Student: The target is a DUF6879 domain-containing protein from the Terrabacteria group, and the binder is a minibinder of 64 residues. These are the sequences we start from.
Target sequence: MFTETELEAFFDEHLTTSAFRLEALDHYEVDSDGDDFARFKAGEAEPDWERKNAWLEVLRAEREAGIREYRVRVLRTPLNDYLRYECEWGYVLNAEAGEEIHVLDLAECELPAEVVDHDFWLIDDKYPLRMHYGEAGEFIGAELVGSLDRYQKARDAALAAAEPFGRWWARHPEEWRANRPV
Starting binder: MSLRQIYFLALLRELAERSGGNPEISEDDVDLDDAEEVEYLIANLSDDDMAIFELKRIARLFSH

In silico complex, binder last:
């Protein structure tokens, strides 16, 4: 199982054209966010730009280099606070920087049978990496899996069922922080 | 460009923003397609700039 360092080295060596991510957890423990989730819940207007810009500049540079970053976010409305935070201070900004984000909302459609029950990356349409998380949403490790066809089909089915984030978010103004009861 | 060269480009752009557009190294002065030059420059980063560079490499695990 790859540690964090080994996973980063694997991306360094193998990512040349595309990185697909499937995400399905209701919460992730994200140390790199610092206090931003707490600040979001407290009603602060903006993320910590020094931390957020670290990733946004990567996304912009990848787009210029022709690398496709894309994901399907499996979730269910009504959102919890973490998912609202992820959408408003994450996906809105990431999409502007060049990430293709799609949402599969389980309140609106069924999960396709082909979609696996765990998070994964698919690098360059050739290297599926199963992600492992603890109960608090903390990263535990990743493993390179041998069932390429299964993960390609999972990616294709998830994309076919999902909706572009911008369109999905615009249809759910009840989920926007500004429209929520205090 | 490799992913490490891309992370280095992202670092140069962040440092340019932090300096108000007057960075010590401009991306225009670096051959970003030369992997050996880029690795040399990475190896000579200050401790503070290296920390920023490494944060970009791990951010993918946590960018949701």
């Amino acid at each position: 199982m790859f540690t964090e360092t080994e996973l980063e080295a694997f991306f360094d060596e193998h990512l040349t054209t595309s990185a697909f991510r499937l995400e399905a957890l209701d919460h992730y423990e994200v140390d790199s966010d610092g206090d931003d989730f707490a600040r979001f819940k407290a009603g602060e207007a903006e993320p910590d730009w020094e931390r957020k810009n670290a990733w946004l500049e990567v996304l912009r540079a990848e787009r210029e280099a022709g690398i496709r970053e894309y994901r399907v976010r499996v979730l269910r409305t009504p959102l919890n606070d973490y998912l609202r935070y992820e959408c408003e201070w994450g996906y809105v900004l990431n999409a502007e920087a060049g990430e293709e984000i799609h949402v599969l909302d389980l309140a609106e459609c069924e999960l396709p049978a082909e979609v696996v029950d765990h998070d994964f990356w698919l690098i360059d349409d050739k290297y599926p990496l199963r992600m492992h998380y603890g109960e608090a949403g903390e990263f535990i490790g990743a493993e390179l899996v041998g069932s390429l066809d299964r993960y390609q089909k999972a990616r294709d089915a998830a994309l076919a069922a999902a909706e572009p984030f911008g369109r999905w978010w615009a249809r759910h103004p009840e989920e926007w922080r500004a429209n929520r009861p205090v | 460009m490799s992913l490490r060269q891309i992370y280095f480009l992202a670092l140069l752009r962040e440092l340019a923003e932090r300096s108000g557009g007057n960075p010590e190294i401009s991306e225009d002065d670096v051959d970003l397609d030369d992997a050996e030059e880029v690795e040399y420059l990475i190896a000579n980063l200050s401790d503070d700039d290296m920390a920023i560079f490494e944060l970009k490499r791990i951010a993918r695990l946590f960018s949701h």
What is this target, and where does the binder sit?

Tutor: DUF means "domain of unknown function", and the sequence may be one domain of a larger protein. The site is built mostly from helices. It mixes nonpolar and aromatic residues (L7, F11, W55, V58, A61, A65) with many acidic ones (E4, E8, D12, E57, E62, E64, E69). The binder covers it with its first helix, its third helix and the short tail after that. Both the structures and the verdicts on binding here are computed, not measured. I call the best design so far the template, and each design is compared with it.

Student: Take M1F/A10R first. What do those binder residues do?

Tutor: M1 only grazes the target's A65, while A10, on helix 1, lies against E57 and V58. The double substitution is expected to hurt binding badly, so the template stays. The model settles on no clear placement for either new side chain. Arginine may simply be too bulky where a small alanine sits so close, but the pair doesn't separate the two effects.

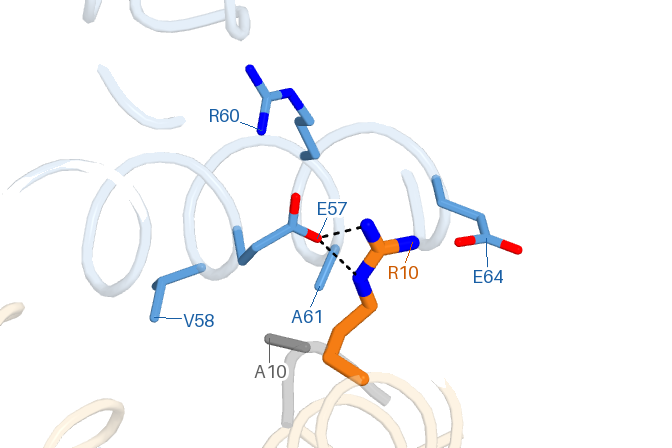
Close-up of A10R, with the old side chain in gray, the new one in orange and target residues including E57, V58 and A61 in blue. In every panel, a dashed line is a polar contact in that particular model; a bond that most other predictions lack is treated as absent in the text.

Student: What about L3K, near the start of helix 1?

Tutor: L3 rests against the target's F11, D12 and L15. With lysine there, the modelled interface deteriorates, and the template is kept. K3 still touches D12 and L15 and gains a salt bridge with E62, but it leaves F11. Elsewhere, Y7 gains a hydrogen bond to D12, R4 loses its contact with D12, and the backbone of S63 loses its hydrogen bond to R71. Perhaps a charge in this partly nonpolar spot costs more than the salt bridge returns.

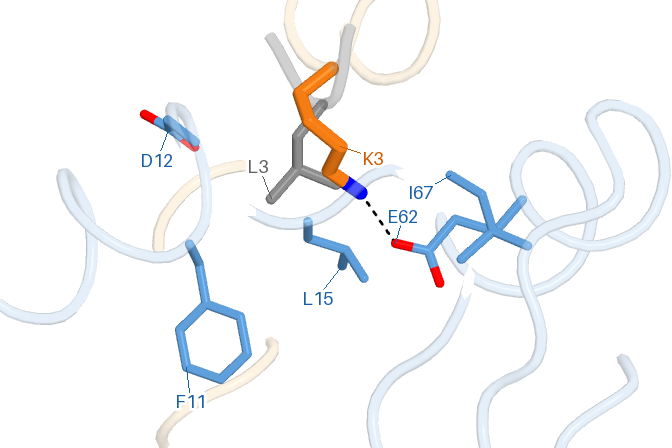
Close-up of L3K beside the target's F11, D12, L15 and E62.

Student: And R13Q, further along helix 1?

Tutor: R13 forms a salt bridge with the target's E64. Glutamine is predicted to impair binding, so the template is unchanged. Its placement is unclear in the model, but glutamine has no charge, and the lost salt bridge is a likely reason.

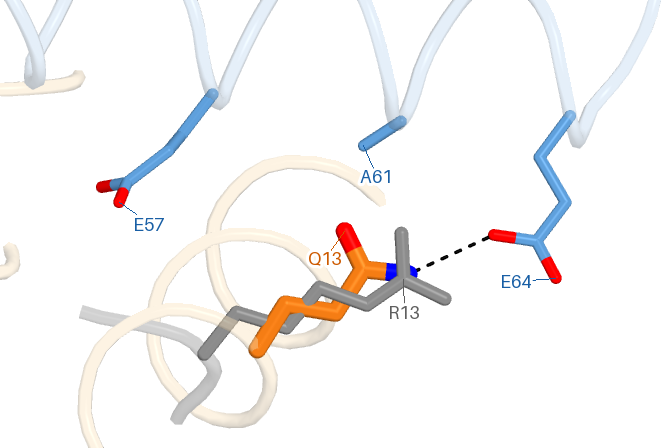
Close-up of R13Q beside the target's E57, A61 and E64.

Student: Next is R4N/R60D, one substitution on each contacting helix.

Tutor: R4 touches the target's D12. The binder's R60, on helix 3, lies against F11, W55 and W121 and forms salt bridges with E62 and E69. Together the changes are expected to hurt a great deal, and the template stands. Neither new residue has a reliable position. The pair removes two positive charges from an acidic neighborhood, which may be the trouble, though we can't tell how much each contributes.

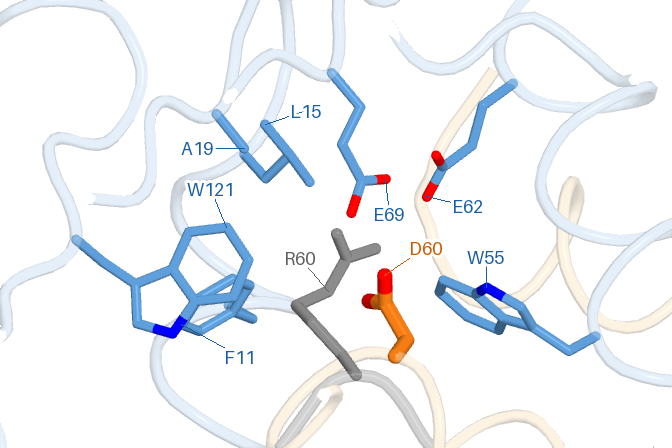
Close-up of R60D beside the target's F11, W55, E62, E69 and W121.

Student: E17S replaces a glutamate near the end of helix 1. What was it doing?

Tutor: E17 sits close to the target's E57, negative beside negative. Serine is predicted to leave binding about where it was, so the template doesn't change. S17 has no steady contact with the target, and L55 loses its contact with A54. Removing the repulsion seems to bring little when the new side chain reaches nothing.

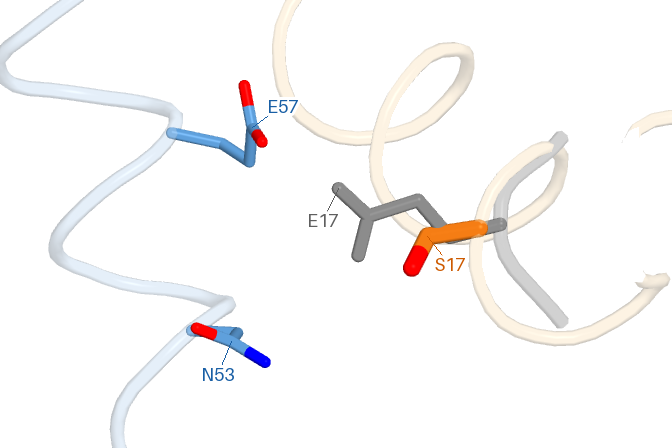
Close-up of E17S beside the target's N53 and E57.

Student: I6V is a small trim. What does I6 touch?

Tutor: It lies against the target's A61, E62, A65 and I67. The modelled interface holds level, and the template is kept. V6 still meets A61 and E62 but no longer A65 or I67, while M1 now reaches A65 and I58 reaches E8. Valine is a little smaller but just as nonpolar, which may be why so little changes.

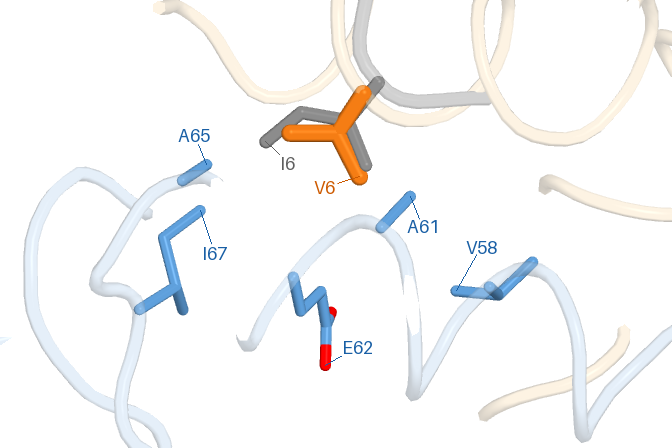
Close-up of I6V beside the target's A61, E62, A65 and I67.

Student: Back to position 17, this time with proline: E17P.

Tutor: The template still has E17 there, close to the like charge of E57. Proline is expected neither to help nor to hurt noticeably, and the template remains. P17 makes no steady contact. Proline often disturbs helices, and the contacts don't explain why it is tolerated here.

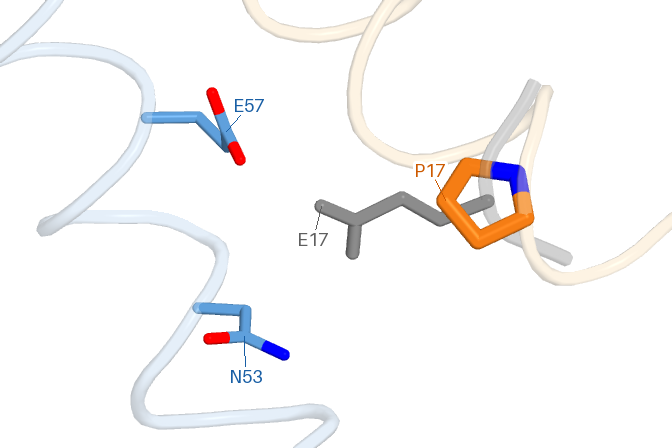
Close-up of E17P beside the target's N53 and E57.

Student: R13Q/R60I puts the glutamine back and adds an isoleucine on helix 3.

Tutor: So R13's salt bridge with E64 is at stake, along with the binder R60's salt bridges to E62 and E69 and its contacts with F11, W55 and W121. The pair is predicted to impair binding severely, and the template is retained. Neither new side chain is placed clearly. Both substitutions give up a positive charge facing acidic residues, a plausible cause. R13Q was already harmful alone, so the share due to R60I is unknown.

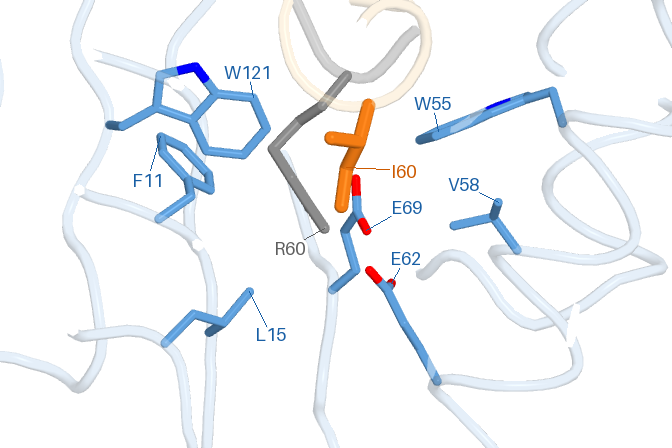
Close-up of R60I beside the target's F11, W55, E62, E69 and W121.

Student: Then R60E alone reverses the charge at that position. How does it do?

Tutor: The same salt bridges and aromatic contacts are at risk, yet the modelled interface comes out about even, and the template stays. E60 keeps W55, loses both salt bridges and sits near the like charge of E69. L55, L61 and S63 each lose a contact too. On helix 1, however, R13 now touches E57, E14 touches A54, and the side chain of R18 hydrogen-bonds to the backbone of E50. Those gains may offset the losses, but the contacts don't settle it.

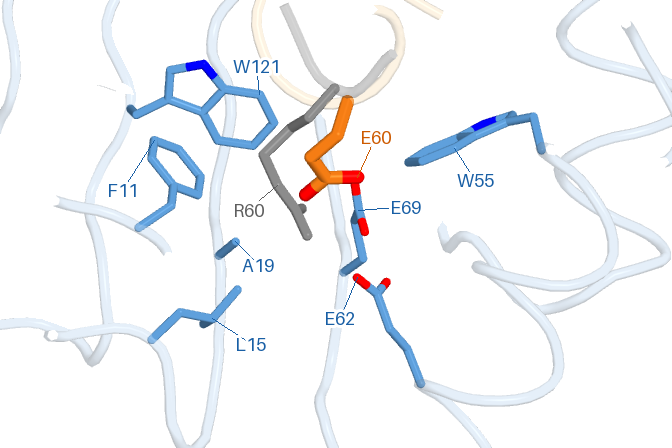
Close-up of R60E beside the target's F11, W55, E62, E69 and W121.

Student: What about E17R?

Tutor: Here E17, near E57, becomes positive. This substitution is expected to help greatly, and it becomes the new template. R17 lies against the target's N53 and E57 and forms a salt bridge with E57, despite the like charge of the target's R60 nearby. E14 gains contacts with N53 and A54, while I6, L9 and L55 each lose one. The likely reason is a long side chain whose charge suits E57. Serine and proline, which only removed the glutamate, made no such contacts.

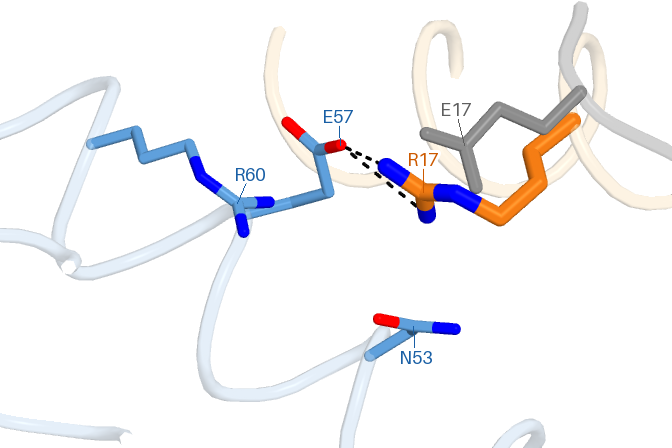
Close-up of E17R beside the target's N53, E57 and R60.

Student: With R17 in place, what does K56M on helix 3 do?

Tutor: In this template K56 has only a marginal contact with the target's W55. The modelled interface improves with methionine, and K56M is carried forward. M56 lies against A54 and V58. L55 gains S32 and R51, and R57 gains a salt bridge with D12 while losing E4. I58 also loses S32, and the backbone of the binder's R60 loses its hydrogen bond to W121. A nonpolar side chain probably suits A54 and V58 better than a charged one.

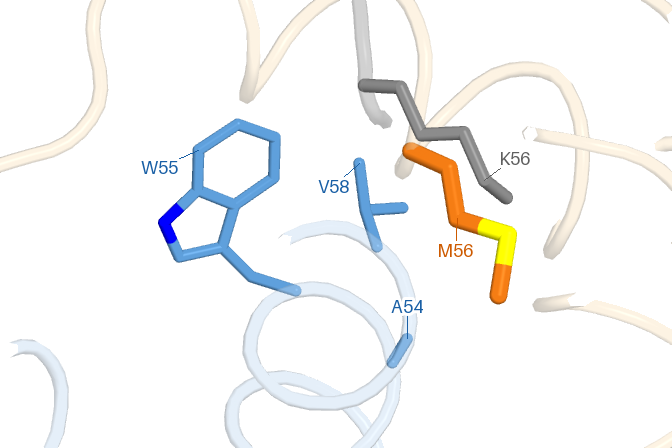
Close-up of K56M beside the target's A54, W55 and V58.

Student: L3M/A59L changes both helices at once. What were L3 and A59 touching?

Tutor: L3 meets the target's F11, D12 and L15, and A59 meets W55. The pair is predicted to improve binding, so both substitutions join the template. M3 now touches L15 and E62, and L59 still rests against W55. H64 gains a hydrogen bond to D33 and one from its backbone to K52, but loses its bond to E23. E14 and L55 lose a contact each. Leucine may offer W55 more nonpolar surface than alanine, but the credit can't be divided.

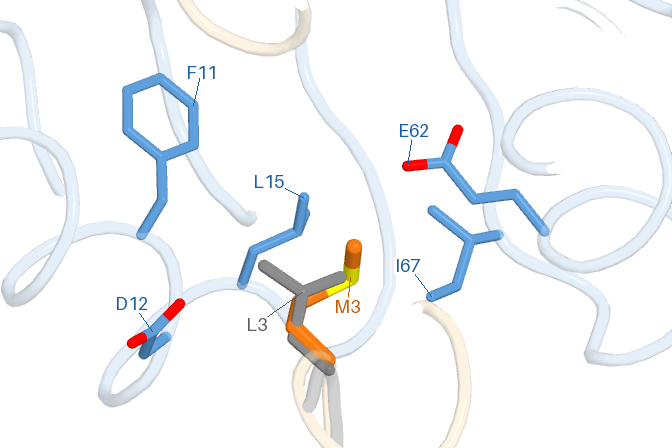
Close-up of L3M beside the target's F11, D12, L15 and E62.

Student: Now R17F, which removes the arginine just discussed.

Tutor: R17 touches N53 and holds the salt bridge with E57. Phenylalanine is predicted to make no real difference, so R17 stays in the template. F17 lies against the target's W49 and N53, and E14 gains hydrogen bonds to N53 and to the backbone of A54. M3 gains D12, while R4 loses it and L55 loses R51. Aromatic contact may make up for the missing salt bridge.

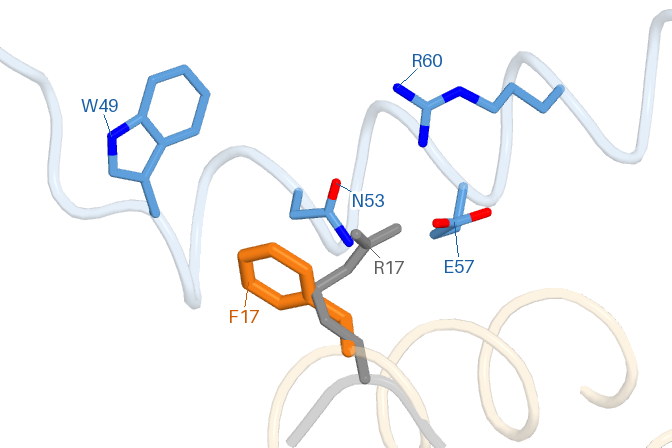
Close-up of R17F beside the target's W49, N53 and E57.

Student: And M1Y/M3Q, at the start of the chain?

Tutor: M1 has no steady contact, while M3 touches L15 and E62. The modelled interface is essentially unchanged, and the template is kept. Y1 reaches A65, and Q3 touches F11 and L15 and hydrogen-bonds to E62, but I6 loses A65. The gains and the loss may roughly cancel.

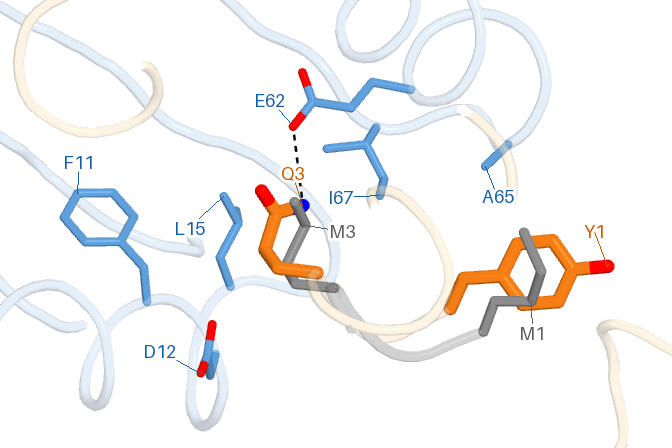
Close-up of M3Q and M1Y beside the target's F11, L15, E62 and A65.

Student: What does A10N/S63W put at risk?

Tutor: A10 lies against E57 and V58. S63, in the tail, touches W55, hydrogen-bonds to it, and bonds through its backbone to R71. The pair is expected to hurt binding badly, and the template is unchanged. N10 keeps both contacts. W63 touches K52 and W55 and keeps the backbone bond, but loses the hydrogen bond to W55. H64 gains E23 and Y28, while I6 loses A61, E62 and A65. Losing those mostly nonpolar contacts may be part of the cost, but neither substitution can be blamed alone.

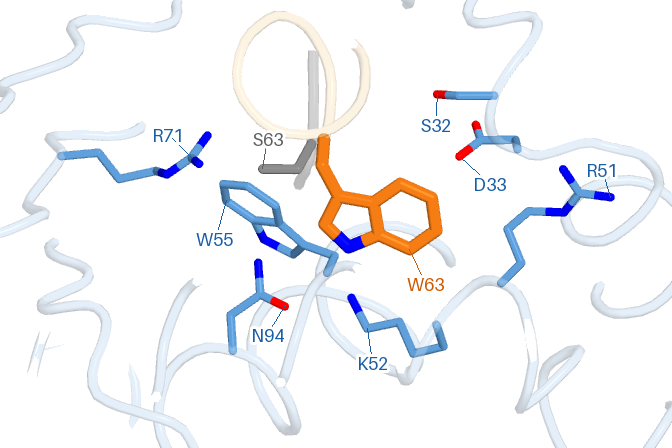
Close-up of S63W beside the target's K52, W55 and R71.

Student: Which design ends up best?

Tutor: The one carrying E17R, K56M, L3M and A59L, which is predicted to bind far better than the starting binder.
Final binder: MSMRQIYFLALLRELARRSGGNPEISEDDVDLDDAEEVEYLIANLSDDDMAIFELMRILRLFSH

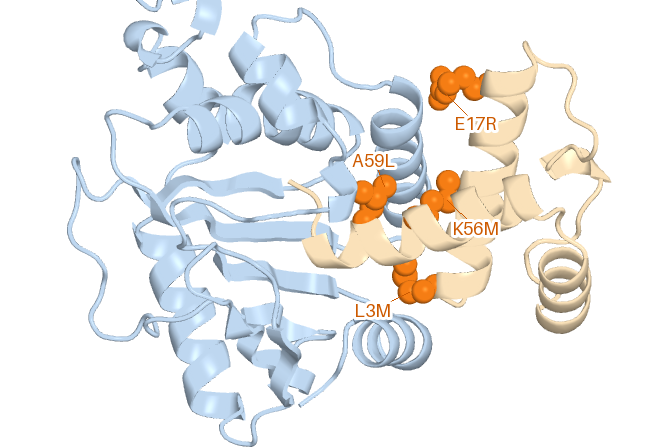
The whole final complex, with the target in pale blue, the binder in pale orange and the side chains that differ from the start as orange spheres.

Student: So what does this target want from a binder?

Tutor: The predictions favor a mix of nonpolar contact and well-placed positive charge. At position 17, they favor a side chain that reaches the target: arginine toward N53 and E57, or phenylalanine toward W49 and N53. Glutamate, serine and proline do less. Position 13 favors arginine, facing E64. Position 56 favors nonpolar methionine against A54 and V58.

Position 3 favors an uncharged side chain near L15. Lysine is predicted to hurt, while methionine and glutamine both appear in pairs that hold up. Position 6 accepts isoleucine or valine. Leucine at 59, against W55, looks promising but was only tested together with L3M.

Other advice is less certain. Alanine at 10 and serine at 63 are the safer choices, since the larger replacements appear only in pairs expected to do badly. Arginine at 60 bonds to E62 and E69, but glutamate alone did about as well, so its importance is unsettled. Above all, avoid giving up several positive charges at once on this acidic surface, and avoid crowding bulky side chains into close-fitting spots.